# Minibinder design against a MutS-like N-terminal domain

The target is the DNA mismatch repair protein MutS-like N-terminal domain-containing protein from a Phycisphaerales bacterium.

Target sequence: MSNQVESVVDRLEALKREQGGAVLLFRLGDFYESFGTDALVVSQVCHVGRCSRPRVGWLAGIPYHRLDESVRRLQQAGYRVAVCQQETNEAGERVERWKSY

Starting binder: PLFAFPASERIYERLVAGEIDPYDAVKAMYTDFKNDLRRRGFSQEDANAMADEALRVGRRAAEAAEGATSEDELLGFVRTLDDANERVLRAR

A model of the two together, with the target as the first chain:
């Protein structure tokens, strides 16, 4: 878990630019996690808890089954949302798939 | 018994060992409680709703437990999670 989280945090600024400033959600286990300022937004708008960790900063997670409701709330608050999850392609490679809302 | 749910003891041990923090503990408890509810015969929809209800208590407890390291603090935290799960289960 912490290797995946640190990898996302290291790339977060670039990923935000690639996704046009959208709120980023990363599928990690049973949750969609958000980081940094996105975590503060998600925590407030979706009414989920947040925490702060050394080197990682703010985190806030949405239960995976509540994605649609949470995206709706974020959109109603004026945010665009992009969701990332890892998949295995036909060649057996791990790739990140992005979906914009 | 110290906890109503077996997962609570395992999560307490991991917290004391420093393997996870309260944020991760709440997430682990959430997943385990949902799985436990499914094994008890609750539908996925009901298990989701029940686990979400307990999660709200667990999140507040984790915020209060931020930085906790003593065994007494961590025990109280896990008992709060365990009690929330038990209350949700008993309400059904």
């Amino acid at each position: 878990m912490s290797n995946q989280v640190e990898s996302v945090v290291d790339r977060l600024e670039a990923l935000k630019r690639e996704q046009g400033g959208a709120v980023l959600l990363f599928r990690l286990g049973d949750f969609y996690e958000s980081f940094g300022t996105d975590a503060l937004v998600v925590s407030q708008v979706c009414h989920v808890g947040r925490c702060s960790r050394p080197r990682v900063g703010w985190l806030a997670g949405i239960p995976y089954h509540r994605l649609d409701e949470s995206v709706r709330r974020l959109q109603q608050a004026g945010y665009r949302v992009a969701v990332c999850q890892q998949e295995t392609n036909e060649a057996g490679e791990r790739v990140e798939r992005w979906k914009s809302y | 018994p110290l906890f109503a749910f077996p997962a609570s003891e395992r999560i307490y041990e991991r917290l004391v060992a420093g393997e996870i923090d309260p944020y991760d503990a709440v997430k682990a408890m959430y997943t385990d409680f949902k799985n436990d509810l499914r094994r008890r015969g609750f539908s996925q929809e009901d298990a989701n709703a029940m686990a979400d209800e307990a999660l709200r208590v667990g999140r507040r407890a984790a915020e209060a437990a931020e930085g906790a390291t003593s065994e007494d603090e961590l025990l109280g935290f896990v008992r709060t999670l365990d009690d929330a799960n038990e209350r949700v289960l008993r309400a059904r």

Nothing was measured in a lab: all structures were predicted, and each effect was judged from the modelled interface.

## Trial 1: N48→T + L55→N

On binder helix 3, N48 rested against target H65, while L55 grazed target F31 and P63. The variant scored far below the starting design, which remained the incumbent. No reliable pose emerged. Placing polar asparagine beside a nonpolar patch may have been costly, but the mutations were not separated.

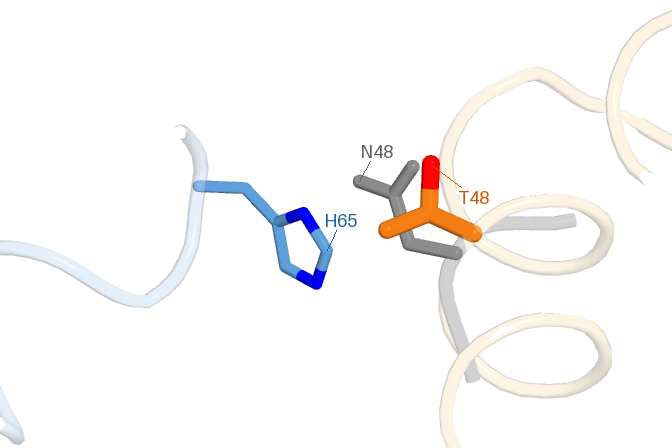
N48→T beside target H65, with the old side chain gray, the new one orange and target residues blue. Here and below, any dashes link polar atoms that lie close in one sampled model; the text goes by what most predictions agree on, which may be fewer bonds.

## Trial 2: Y23→W + D52→F

Y23, on binder helix 2, lay against target E33, C51 and L59 and hydrogen-bonded to E33 and the G61 backbone. Binder D52 hydrogen-bonded to target H65. Predicted binding was reduced, and the pair was dropped. W23 touched target F31 and C51, and F52 met target P63, H65 and R66. The new packing probably could not make up for the lost hydrogen bonds.

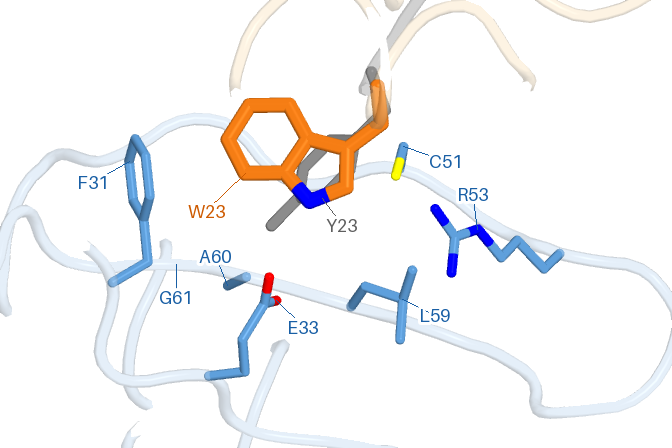
Y23→W among target residues including F31, E33, C51 and L59.

## Trial 3: D21→N + L55→F

D21, in a binder loop, formed a salt bridge with target R53, and L55 brushed target F31 and P63. This variant ranked far lower than the incumbent and was discarded. Its placement on the target was uncertain. Either the lost charge or crowding by the larger ring could have been responsible.

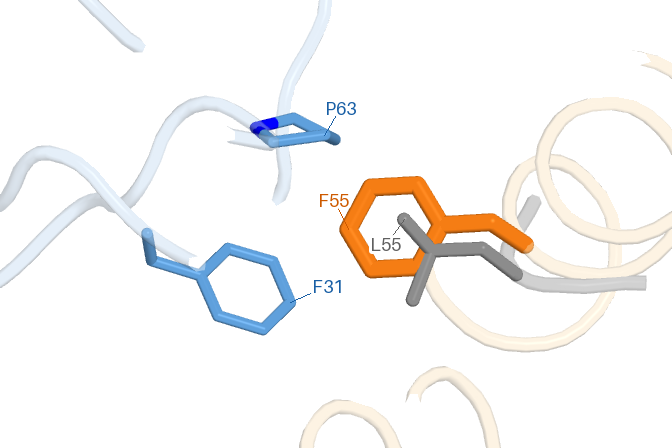
L55→F near target F31 and P63.

## Trial 4: Y23→E + K27→E

Binder Y23 and K27 both engaged target E33, through a hydrogen bond and a salt bridge respectively, and K27 also leaned on target F31. Computed binding went down sharply, so the incumbent stayed. The model found no convincing complex, plausibly because both new carboxylates would repel E33.

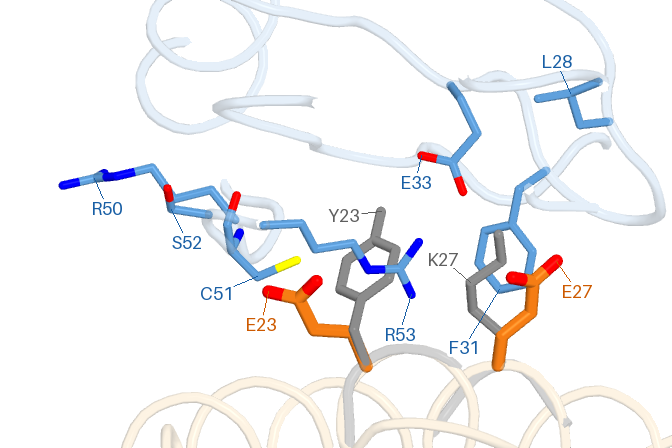
Y23→E + K27→E laid onto the incumbent's pose, near target residues including F31, E33 and R53.

## Trial 5: Y30→K

Y30, on binder helix 2, covered target F31 and P63 and hydrogen-bonded to target H65. The mutant was expected to be a much weaker binder and was set aside. This change alone left no dependable pose, suggesting that a flexible, charged lysine could not replace a ring that both covered nonpolar surface and supplied a hydroxyl.

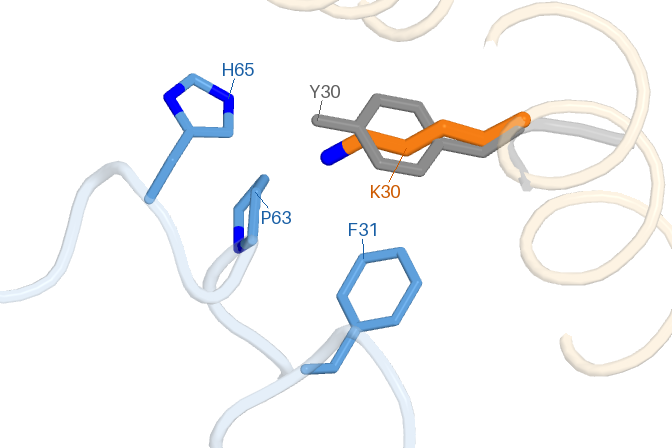
Y30→K laid onto the incumbent's pose, with target F31, P63 and H65.

## Trial 6: D21→P

Binder D21 paired with R53 on a target strand. With proline there, the design scored below the incumbent and was not kept. P21 hardly reached R53, and a new salt bridge between binder K34 and target D30 did not compensate. Losing the charge pair was the likely cause, though proline may also have constrained the loop.

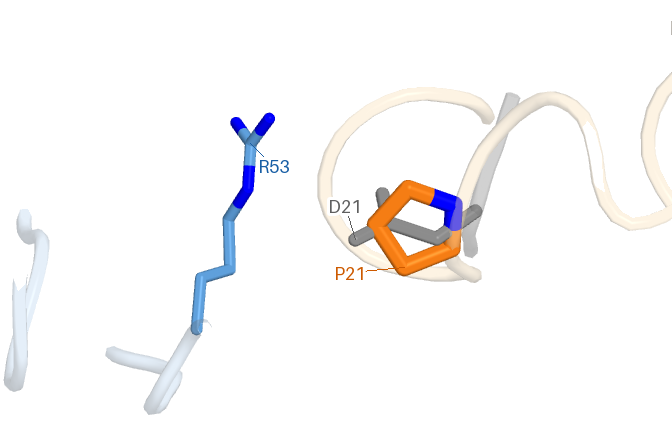
D21→P next to target R53.

## Trial 7: K27→V + E66→P

Binder K27 lay against target F31 and formed a salt bridge with E33, while binder loop residue E66 skimmed target S52. Predicted binding was greatly reduced, leaving the incumbent in place. No trustworthy pose was obtained. Valine offers E33 no polar partner, and proline could have distorted the backbone just after helix 3, so either may have contributed.

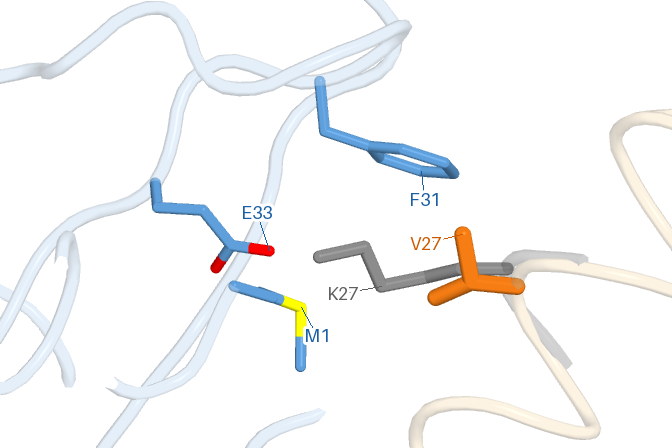
K27→V laid onto the incumbent's pose, with target M1, F31 and E33.

## Trial 8: Y23→F + D46→E

The hydroxyl of binder Y23 sat by target E33 and the G61 backbone, whereas D46, on helix 3, had no consistent target contact. The pair ranked lower and was rejected. F23 touched target C51 and R53 but made no hydrogen bonds, and E46 stayed clear of the target. The missing hydroxyl was the likeliest explanation, although it was not tested alone.

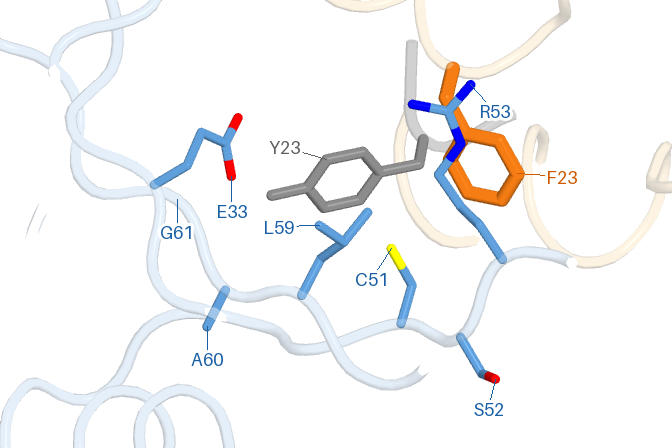
Y23→F among target residues including E33, C51, R53 and G61.

## Trial 9: E63→M

E63, on binder helix 3, made only glancing contact with target G49 and R50. Predicted binding was essentially unchanged, and the incumbent was retained. M63 settled against R50, but this peripheral packing apparently offered no net benefit.

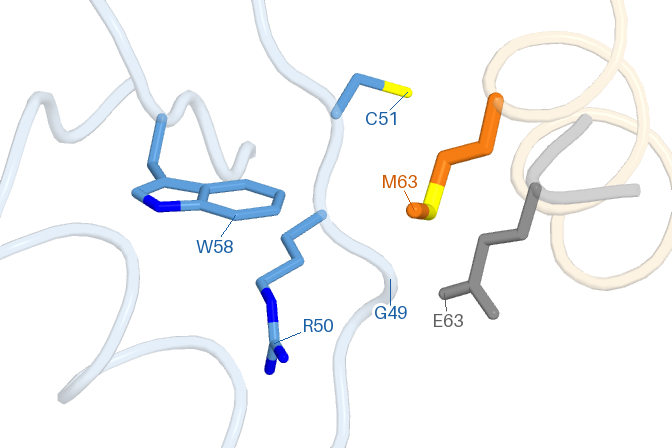
E63→M beside target G49, R50, C51 and W58.

## Trial 10: Y23→R

Binder Y23 combined packing on target C51 and L59 with hydrogen bonds to E33 and the G61 backbone. Computed binding went down with arginine, so tyrosine stayed. R23 preserved that packing and formed a salt bridge with E33, while binder D52 gained one with target R66. However, R23 lost the backbone bond and brought positive charge close to target R53, which probably outweighed the gains.

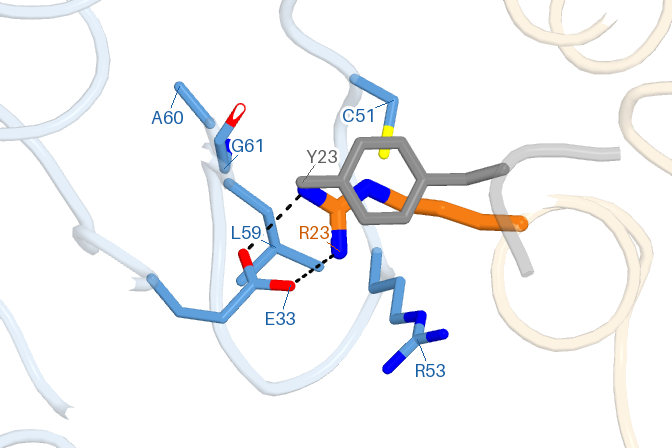
Y23→R with target E33, C51, R53, L59 and G61.

## Trial 11: M29→F + N48→F

M29, on binder helix 2, had no lasting target contact, and binder N48 touched H65 in a target loop. The variant scored above the incumbent and replaced it. F48 packed against both target Y64 and H65, and binder K34 gained a salt bridge with target D30. F29 remained off the interface. Wider coverage of the loop may have helped, as may an effect of F29 on the binder's fold, but neither mutation was isolated.

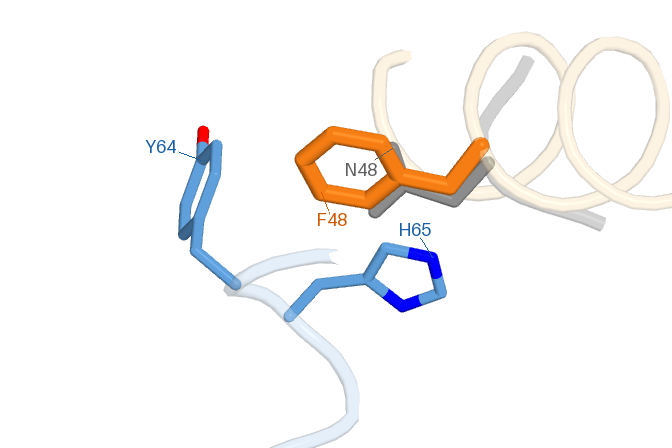
N48→F against target Y64 and H65.

## Trial 12: Y23→N + T31→N

In the new incumbent, Y23 contacted target C51, R53 and L59 and kept its bonds to E33 and G61. Binder T31 hydrogen-bonded to target D30. The double mutant ranked far lower and was abandoned. It could not be placed with confidence. Asparagine was probably too short to reach the tyrosine's partners, though T31→N may have added to the loss.

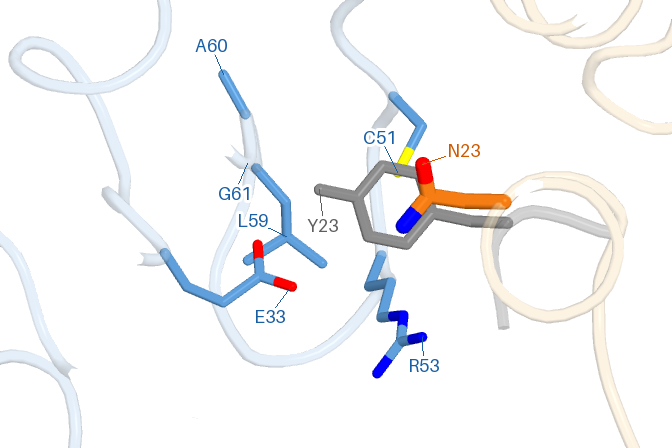
Y23→N among target residues including E33, C51, L59 and G61.

## Trial 13: D21→S

Binder D21 still held its salt bridge with target R53. The serine variant was expected to be a weaker binder and was not adopted. S21 hydrogen-bonded to R53, but a neutral hydroxyl appeared to be a poorer partner than a carboxylate, consistent with trials 3 and 6.

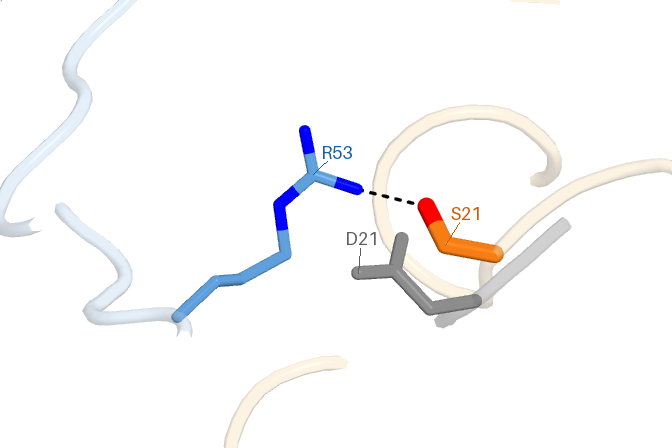
D21→S next to target R53.

## Trial 14: R59→D

R59, on binder helix 3, touched target V48 and hydrogen-bonded to the G61 backbone, but sat near the like-charged target R66. Predicted binding was improved, and this design became the incumbent. D59 lay against target G49 and hydrogen-bonded to its backbone, while binder L55 lost its packing on target F31. Relief of repulsion from R66, together with the replacement backbone bond, plausibly explained the gain.

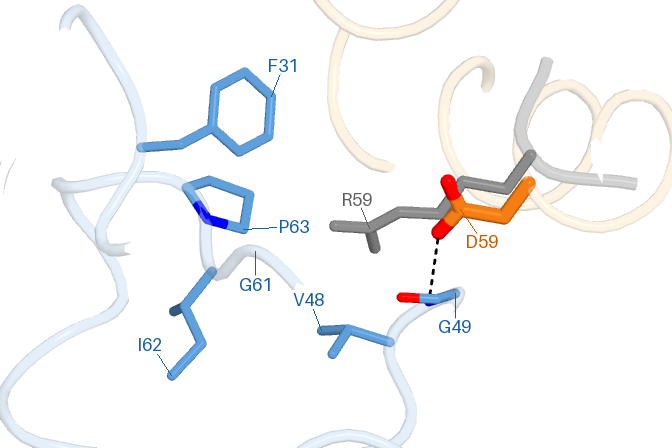
R59→D near target residues including V48, G49 and G61.

## Trial 15: F48→V

Binder F48 spanned target Y64 and H65. The valine variant ranked about level with the incumbent, which was kept. V48 touched only H65, and binder D52 lost its hydrogen bond to that residue, but binder K34 and Q44 picked up contacts with Y64. These shifts may have offset each other, and a ring at position 48 seemed unnecessary.

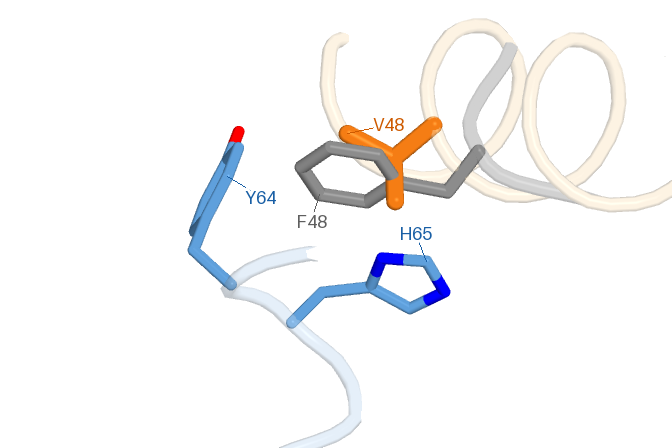
F48→V beside target Y64 and H65.

## Trial 16: K27→N + E66→G

Binder K27 packed against target F31 and E33 and paired with the latter's charge, while binder E66 barely reached target S52. Computed binding held roughly steady, and neither mutation was carried forward. N27 kept the F31 contact and hydrogen-bonded to E33, G66 made no regular contact, and binder L55 again touched F31. A neutral hydrogen bond donor thus seemed able to stand in for lysine.

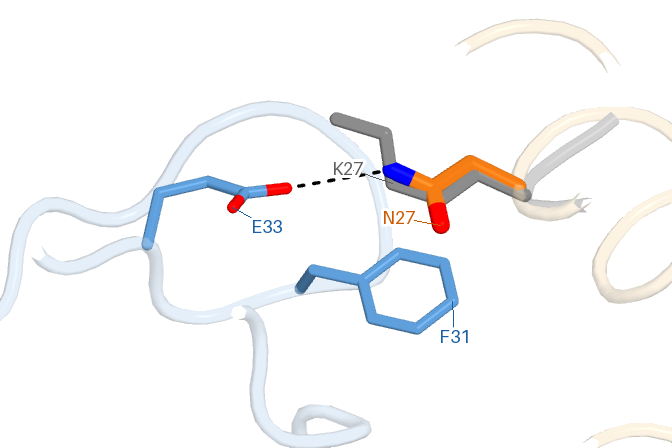
K27→N with target F31 and E33.

## Final design

The best design came from trial 14 and carried M29→F + N48→F + R59→D. It ranked far higher than the start, with a confidently predicted interface.

Final binder: PLFAFPASERIYERLVAGEIDPYDAVKAFYTDFKNDLRRRGFSQEDAFAMADEALRVGDRAAEAAEGATSEDELLGFVRTLDDANERVLRAR

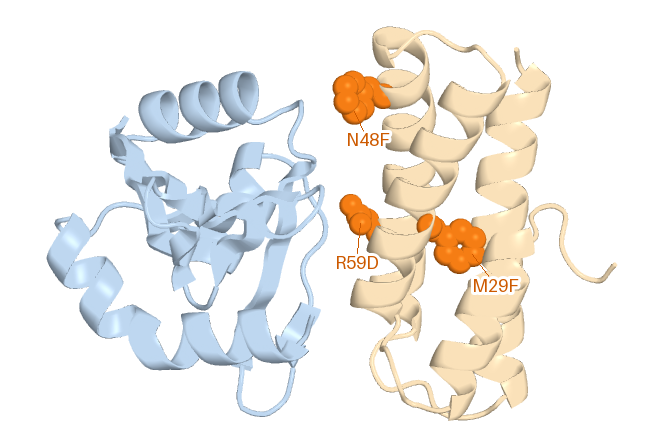
The final complex, with the target pale blue, the binder pale orange and side chains that differ from the start as orange spheres.

## What the predictions favor

The predictions favor two tyrosines on binder helix 2. Y23 packed on target C51 and L59 while bonding to E33 and the G61 backbone, and every variant replacing it ranked lower. Y30 covered target F31 and P63 and bonded to H65.

Around these, the preferred choices were an acid at binder position 21 for target R53, a hydrogen bond donor at 27 for target E33, and aspartate at 59 by target G49. Phenylalanine and valine served similarly at binder position 48, against target H65. Binder T31 and K34 met target D30, D52 bonded to target H65, and L55 touched target P63, though none was tested alone.

The predictions argue against lysine at binder position 30, acids facing target E33, and arginines near target R53 or R66. Extra packing at the rim, as at binder position 63, brought no computed advantage.